# Reshaping a nanobody against 2-hydroxychromene-2-carboxylate isomerase

The target is 2-hydroxychromene-2-carboxylate isomerase from Rhizobiaceae.

Target sequence: MDFIGNLESLSVEEREEFFIDVARVLDERALQAMIEGNRKFAQFSKHMAEAIFVNADELARDEAKTAAYVIGQASELLKQFDAYHPHRMQSYSMH

Starting nanobody, numbered sequentially along the chain: QVQLVESGGALVQPGGSLRLSCAASGFRVRFSLMRWYRQAPGKEREWVAGISGTKGDISYEDSVKGRFTISRDDARNTVYLQMNSLKPEDTAVYYCAKILPFLKDSTIIYWGQGTQVTVSS

Here is the predicted structure of the unmutated complex.
Amino acid sequence: MDFIGNLESLSVEEREEFFIDVARVLDERALQAMIEGNRKFAQFSKHMAEAIFVNADELARDEAKTAAYVIGQASELLKQFDAYHPHRMQSYSMH
Amino acid sequence: QVQLVESGGALVQPGGSLRLSCAASGFRVRFSLMRWYRQAPGKEREWVAGISGTKGDISYEDSVKGRFTISRDDARNTVYLQMNSLKPEDTAVYYCAKILPFLKDSTIIYWGQGTQVTVSS
């Protein structure tokens, strides 16, 4: 297993790209949820995606506590999606 | 939308060399965690090499150190894997990957379609 490090060791630009990526994943999940008729999940995931995307630069510069909170919220939503959609077409998880 | 397209896989003899390319779109490789993986028939996909961020931290799996070199061209948004002194055990489908880590219960990986490398006499 390779070394990935931690978010605090990344440059501001790398952290911004990370938050843009998180927003992209939430947007992809929102679209899939909408197609499958789960409008409540789709709306919540889409709103979170948009908020993160618009604020990605600020999040990249913020204190670790703010970034950790946002990451925690996104992680919880994705976990709920995974539990509800076990057969979705998605990226391969690392072991 | 994230896309990764590998190319350069071929049939080569032991001791030969190949250069794999991974053309990326929809994100900037310069600011991303990029990896090469490979999967031999009947085996699990395994990590081969990685290059990270603007600092360019590079790492390799032990069996390829000194033989394989990962690099990138930020202007072309492309990651490379130079493979020298190839052995039959290097035979695999090689995958480029973009890693989204730091989510609590999982890491999300975007995969390319893969490119086949076969090392055989």

All structures and binding effects described here are computed, and none has been measured.

## CDR1 and CDR3 along the target's helices

Trial 1 introduces F31Y/P101Y, and the variant is predicted to bind far less strongly than the starting design. Before the change, Phe31 in CDR1 lies against target Glu13, Glu14 and Glu17, while Pro101 in CDR3 rests on target Ile4. The variant cannot be placed reliably on the target, so contacts cannot show which tyrosine is at fault.

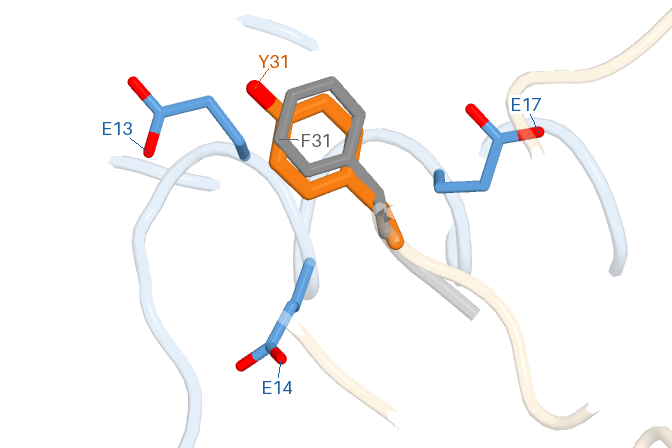
F31Y beside target Glu13, Glu14 and Glu17, with the old side chain in gray, the new one in orange and target residues in blue. Each close-up shows one of several predicted models, with close polar atoms joined by dashes; the text follows the consensus of the predictions, so the two can differ.

Trial 2 makes the change K104S/I109G, and the predicted hold on the target is tighter. In CDR3, Ser104 keeps the backbone hydrogen bond to target Ser75 without lysine's packing, while Gly109 gives up isoleucine's contact with target Met94. The binder shifts: its Lys98 gains a salt bridge to target Glu17 as its Arg28 loses one, and its Ser59 meets target Asp2. Smaller side chains may let the loop settle differently. Both mutations are carried forward.

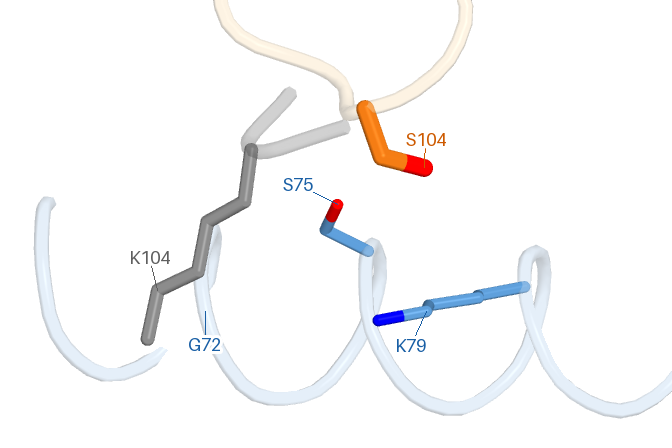
K104S with target Gly72, Ser75 and Lys79.

Swapped into the best design so far in trial 3, F31Q/Y110W impairs predicted binding. Gln31 only grazes the target helix where phenylalanine lay against Glu13 and Glu14. In CDR3, Trp110 keeps tyrosine's hydrogen bond to target Glu28 and still covers Arg24 and Val25, but binder Val2 loses its contact with that arginine. Either thinner packing at 31 or extra bulk at 110 could be responsible.

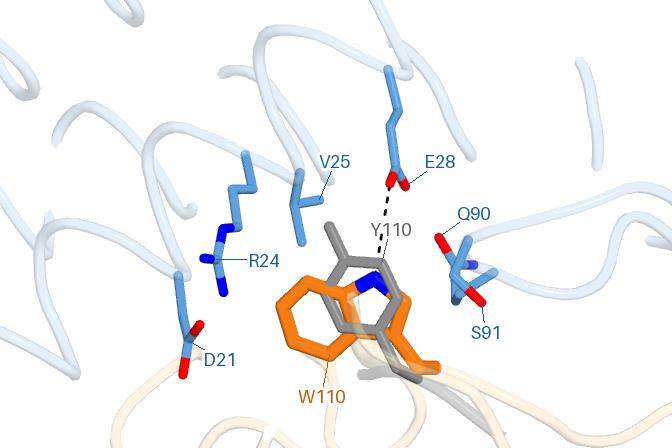
Y110W with target Asp21, Arg24, Val25 and Glu28.

## CDR3 and the surface around target Phe18

In trial 4, the G26Q/F102H variant is expected to bind far less strongly than the best design so far. Binder Gly26 hydrogen-bonds through its backbone to target Arg24, and binder Phe102 nestles among target Ile4, Asn6, Leu7, Leu10 and Phe18. No dependable complex emerges for the variant. A polar histidine plausibly suits that largely hydrophobic patch poorly, though losing glycine's flexibility in CDR1 may also matter.

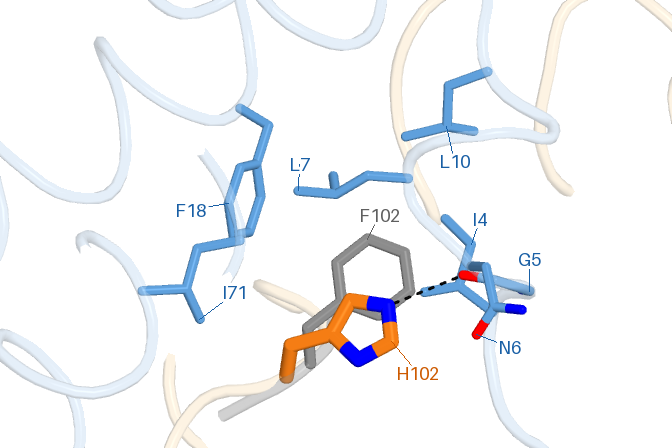
F102H among target Ile4, Leu7, Leu10 and Phe18.

The change in trial 5 is L100N/T107I, and the computed hold is far looser. Binder Leu100 covers target Asp21, Val22 and Val25, whereas binder Thr107 only brushes target Gln90. The variant's placement is uncertain, but burying an amide against two valines would probably cost it hydrogen bonds to water with little in return.

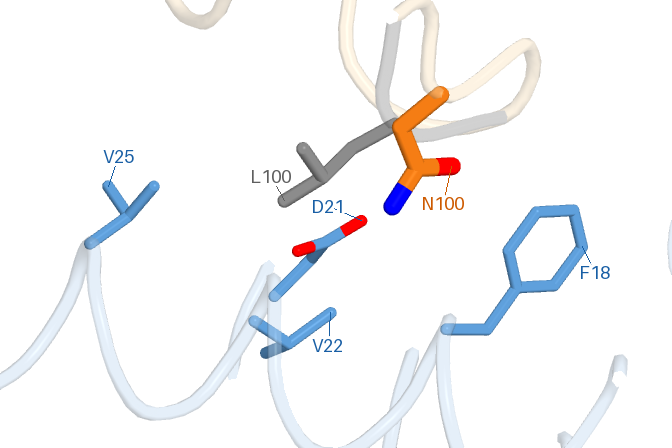
L100N with target Phe18, Asp21, Val22 and Val25.

Introduced in trial 6, F31Y/P101L severely impairs modelled binding. In the best design so far, Phe31 contacts target Glu13 and Glu14, and Pro101 sits against target Ile4 and Phe18. The variant has no trustworthy pose. Proline may hold CDR3 in a useful shape, although both proline replacements so far come with F31Y, so the effects cannot be separated.

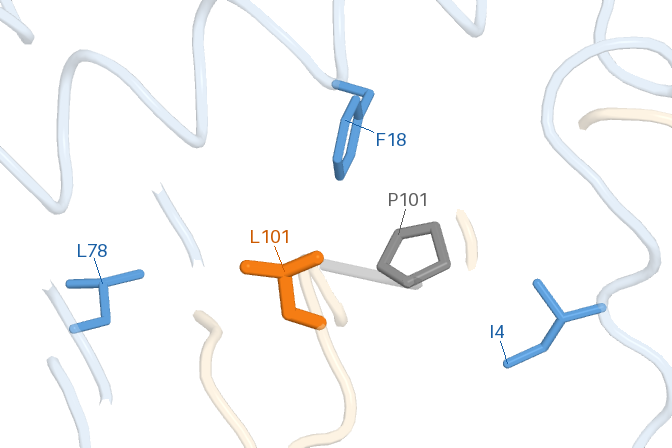
P101L near target Ile4, Phe18 and Leu78, with the variant laid onto the earlier design's pose.

Trial 7 tests L33W/T107G, which is predicted to bind less strongly than the best design so far. Leu33 in CDR1 touches target Ile4, but the larger tryptophan meets target Leu10 instead, and binder Gly107 makes no lasting contact. The binder gains contacts with target Ser91 and Tyr92, yet loses the backbone hydrogen bond from its Ser104 to target Ser75 and the contact of its Ser59 with target Asp2. The exchange appears unfavorable.

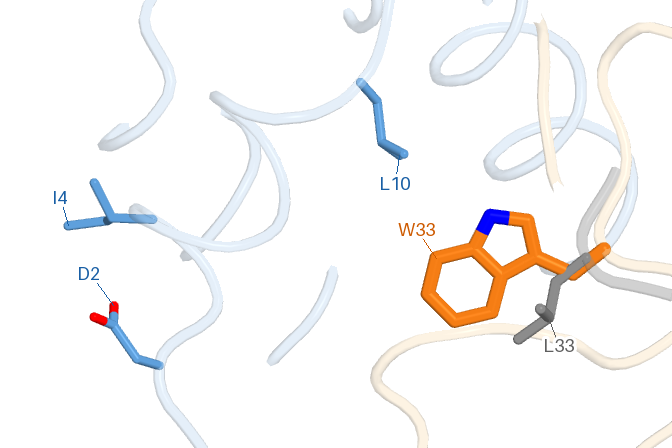
L33W with target Asp2, Ile4 and Leu10.

With S59K/L100R in trial 8, the predicted hold becomes far looser. Binder Ser59 adjoins target Asp2 and binder Leu100 adjoins target Asp21, so positive charges might look attractive, but no reliable binding arrangement is found. The leucine also covers target Val22 and Val25. Together with trial 5, this suggests that position 100 needs a nonpolar side chain, though neither trial isolates it.

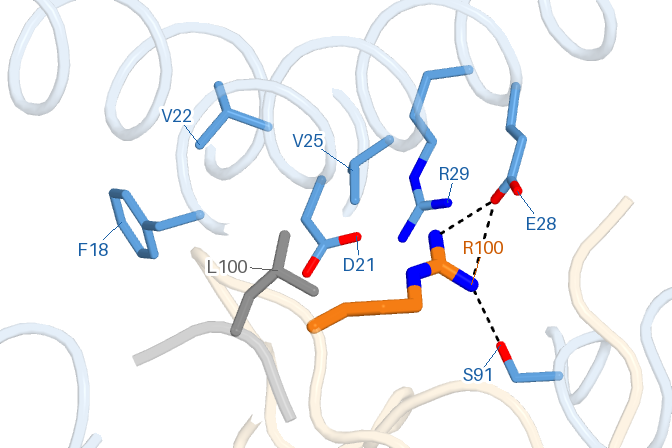
L100R with target Phe18, Asp21, Val22 and Val25.

## Polar and nonpolar contacts across the three loops

Placed in the best design so far in trial 9, R28N/S104K greatly impairs computed binding. Neither arginine nor asparagine at binder position 28 holds a steady contact. Lys104 keeps the backbone hydrogen bond to target Ser75 and even adds a salt bridge to target Glu76, while binder Trp47 loses its contact with target Asp2. These contacts do not explain so large a drop.

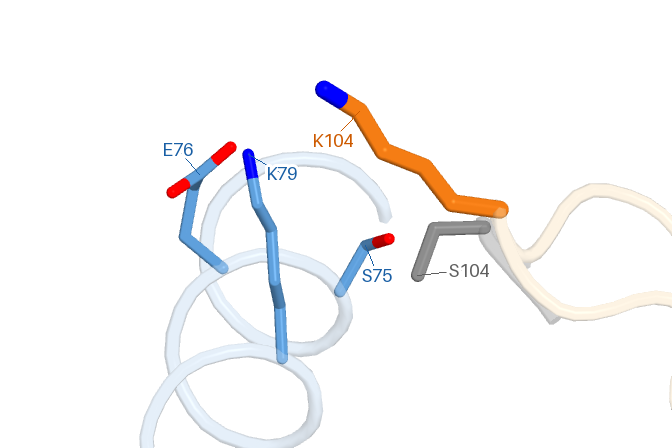
S104K with target Ser75, Glu76 and Lys79.

The G53R/F102I variant of trial 10 is modelled as binding far less strongly. In CDR2, Arg53 lies against target Leu10 and Glu14 but lacks glycine's backbone hydrogen bond to that glutamate. Binder Ile102 keeps target Phe18 but exchanges Ile4, Asn6, Leu7 and Leu10 for Val22 and Leu78. The binder moves, and its Arg35 loses the salt bridge to target Asp2. Hydrophobic character alone may be insufficient at 102, although the arginine could also drive the shift.

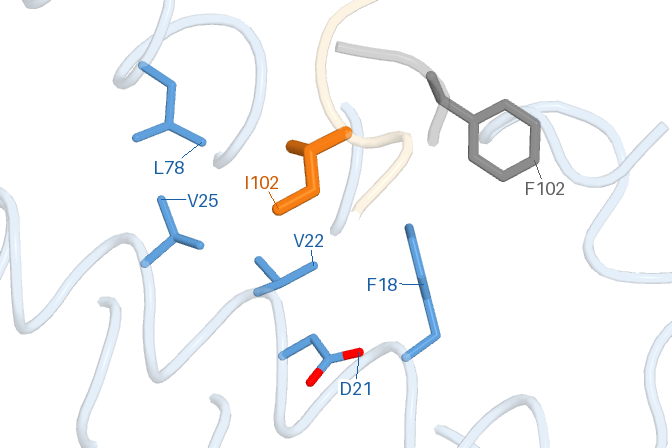
F102I near target Phe18, Val22 and Leu78, with the old binder laid onto the new pose.

Trial 11 brings K98R/D105Y, and the expected hold is far looser. Binder Lys98 bridges target Glu17 and Asp21 while lying near target Arg24, and binder Asp105 sits near the like-charged target Asp82. Removing that acidic pairing sounds helpful, but the variant yields no credible pose. Arginine's broader head may fit poorly at 98, or tyrosine may disturb the loop.

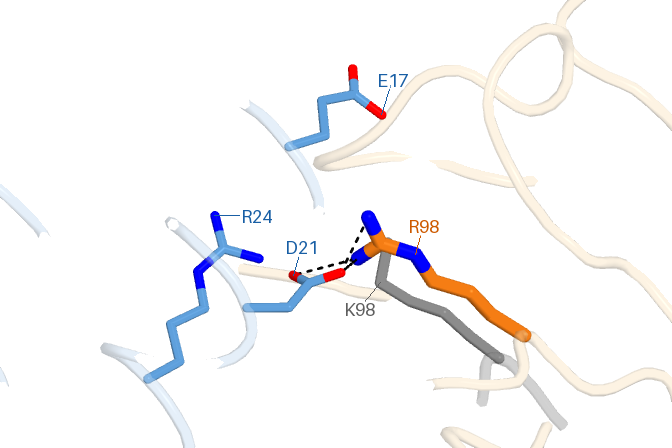
K98R with target Glu17, Asp21 and Arg24.

Swapped in for trial 12, F31K/P101L sharply impairs predicted binding. Lysine at binder position 31 could in principle pair with target Glu13 or Glu14, where phenylalanine rests, but the complex is too uncertain to show this. The shared feature with trials 1 and 6 is the loss of binder Pro101, which strengthens the inference that its compact ring suits target Ile4 and Phe18.

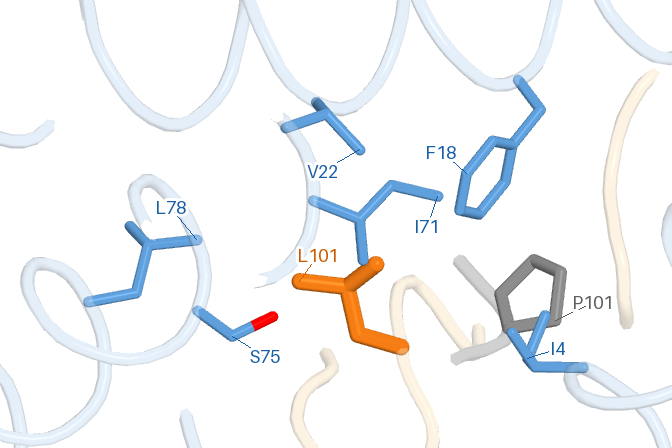
P101L with target Ile4, Phe18, Val22 and Leu78.

In trial 13, the R35L/F102W variant is predicted to bind less strongly than the best design so far. Binder Trp102 retains all of phenylalanine's neighbors and adds a hydrogen bond to the backbone of target Gly5. Binder Leu35 gives up the salt bridge to target Asp2 and touches target Met1 and Phe3, while binder Trp47 and Ser59 also move from that aspartate to Phe3. The larger ring seems to fit, so the lost charge pair is a plausible cost.

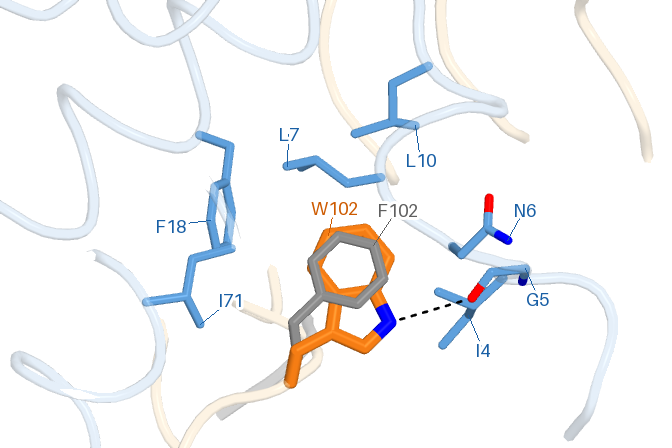
F102W with target Ile4, Gly5, Leu7, Leu10 and Phe18.

The change in trial 14 is T54N/D105F, and the modelled hold is far looser. Thr54 in CDR2 hydrogen-bonds to target Ser11 and Glu14, a geometry that asparagine may not reproduce. As in trial 11, an aromatic ring also replaces binder Asp105 near target Asp82. Without a dependable pose, either explanation remains open.

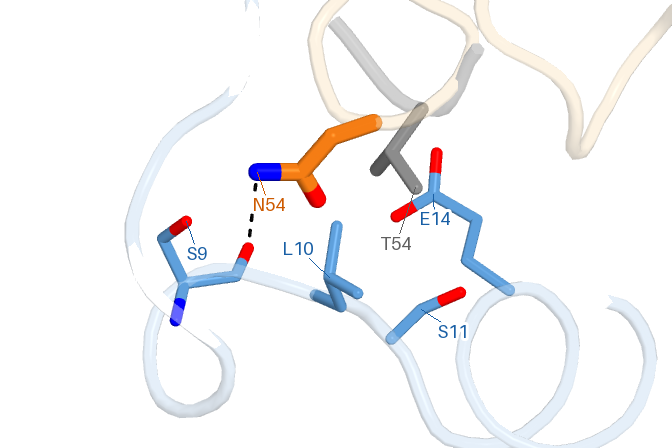
T54N with target Ser9, Leu10, Ser11 and Glu14.

Applied in trial 15, R35K/G50K greatly impairs expected binding. Binder Arg35 forms a salt bridge with target Asp2, which Gly50 in CDR2 only skims. The variant cannot be positioned with confidence. Two lysines beside a single aspartate may crowd and repel each other, especially where glycine took up so little room.

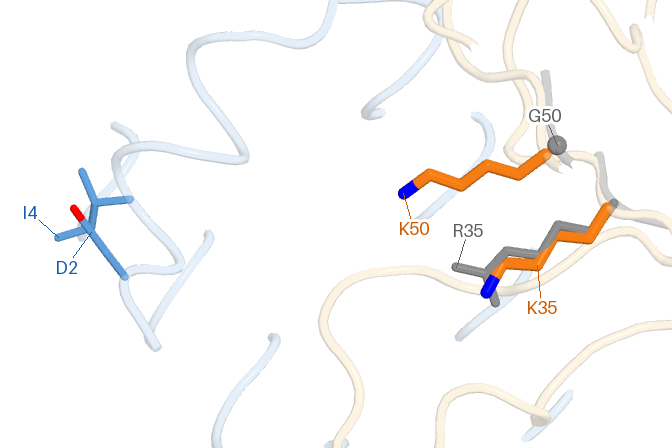
R35K/G50K with target Asp2 and Ile4.

Trial 16 tests S32G/F102I, which is computed to bind far less strongly. Binder Ser32 has only a glancing contact with target Glu17, whereas binder Phe102 spans the patch around target Leu7 and Phe18. No reliable pose results. A second large loss with isoleucine suggests that this patch prefers a broad aromatic ring, although glycine could also loosen CDR1.

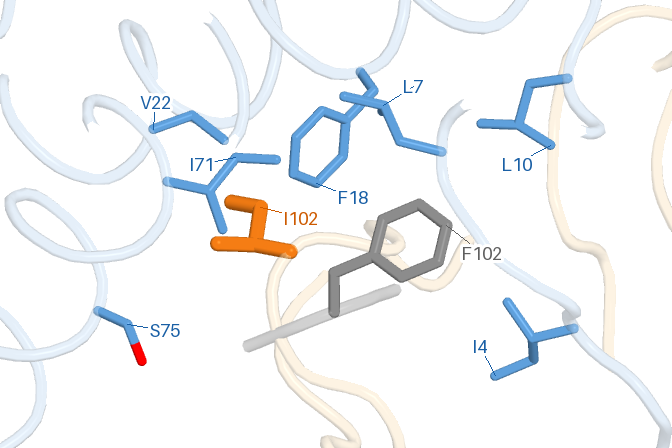
F102I near target Ile4, Leu7, Leu10 and Phe18, with the variant laid onto the earlier design's pose.

## The target helix from Glu13 to Glu28

With F31L/Y110F in trial 17, the predicted hold is tighter. Binder Leu31 keeps the contacts with target Glu13 and Glu14 and adds Glu17, while neighboring Arg30 gains a salt bridge to target Glu13. Binder Phe110 gives up tyrosine's hydrogen bond to target Glu28 and lies across target Asp21, Arg24, Val25 and Ser93. Charged side chains have nonpolar stems, and a closer fit against these may explain the gain. Both mutations are carried forward.

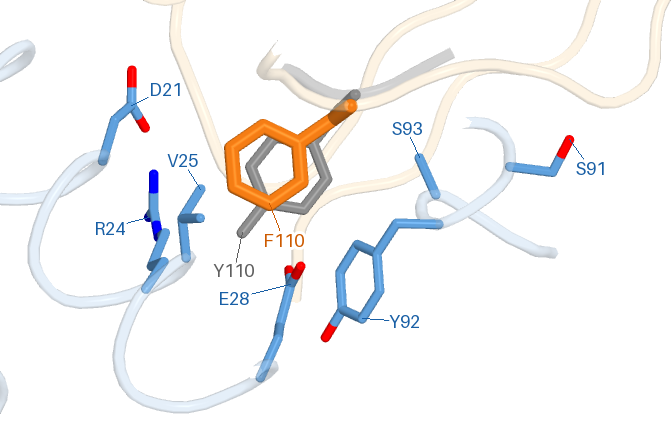
Y110F with target Asp21, Arg24, Val25, Glu28 and Ser93.

Swapped into this new best design in trial 18, L31F/S104K impairs predicted binding. Binder Phe31 touches the same target glutamates as leucine, but the salt bridge from binder Arg30 to target Glu13 disappears. Binder Lys104 only grazes target Ser75 and Lys79, losing serine's backbone and side-chain hydrogen bonds to Ser75. Both reversions may contribute.

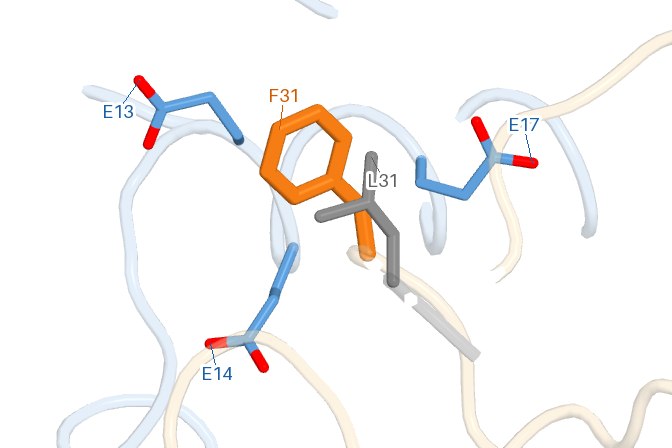
L31F with target Glu13, Glu14 and Glu17.

In trial 19, the P101L/F110Y variant is expected to bind far less strongly than the best design so far. Binder Leu101 touches target Phe3 in place of Ile4 and Phe18. Binder Tyr110 regains the hydrogen bond to target Glu28 but loses phenylalanine's broader packing, and binder Ile108 leaves target Val25. Since earlier best designs tolerate Tyr110, the missing proline is the likelier main cause.

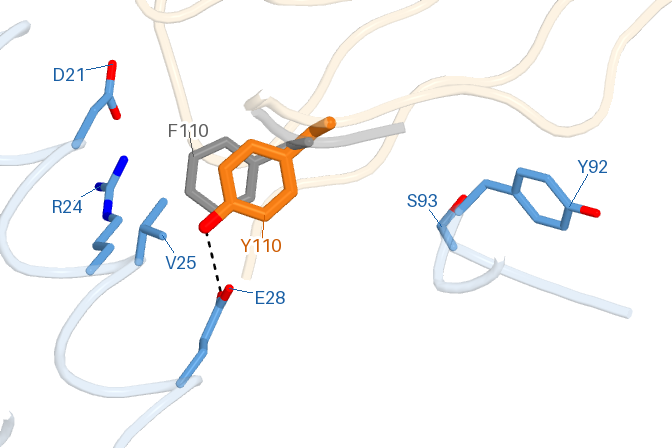
F110Y with target Asp21, Arg24, Val25 and Glu28.

## The whole interface

The best design overall comes from trial 17 and carries F31L/K104S/I109G/Y110F. It is predicted to bind far better than the starting design, with moderate confidence in the modelled interface.

Final sequence: QVQLVESGGALVQPGGSLRLSCAASGFRVRLSLMRWYRQAPGKEREWVAGISGTKGDISYEDSVKGRFTISRDDARNTVYLQMNSLKPEDTAVYYCAKILPFLSDSTIGFWGQGTQVTVSS

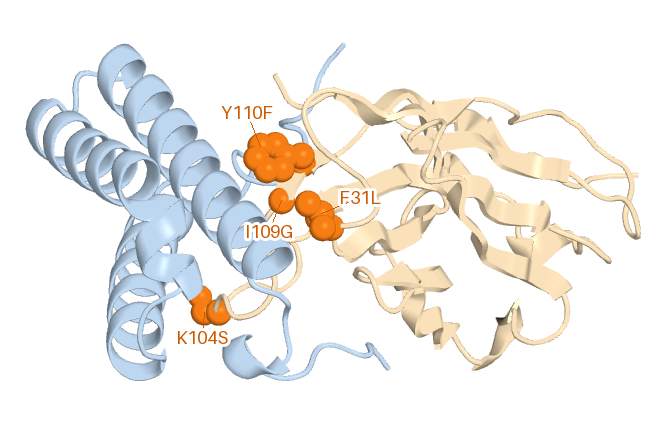
The final complex, with the target in pale blue, the binder in pale orange and the side chains of F31L/K104S/I109G/Y110F as orange spheres.

Because mutations come in pairs, the preferences of single positions are inferences. The predictions favor a hydrophobic CDR3 core: Leu100 against target Val22 and Val25, rigid Pro101 against target Ile4 and Phe18, and aromatic Phe102 in the patch around target Leu7 and Leu10. Along the charged helix, they favor nonpolar packing from binder Leu31 and Phe110. They also favor small residues at binder positions 104 and 109, with Ser104 hydrogen-bonding to target Ser75.

Around this core, the favored design pairs binder Arg35 with target Asp2, binder Lys98 with target Glu17 and Asp21, and binder Arg30 with target Glu13, while the backbone of binder Thr54 bonds to target Glu14. The predictions disfavor variants that replace Pro101, put polar or charged residues at 100, put histidine or isoleucine at 102, or add an aromatic ring at 105. Acidic as this surface is, they also disfavor every tested variant that introduces a new lysine or arginine.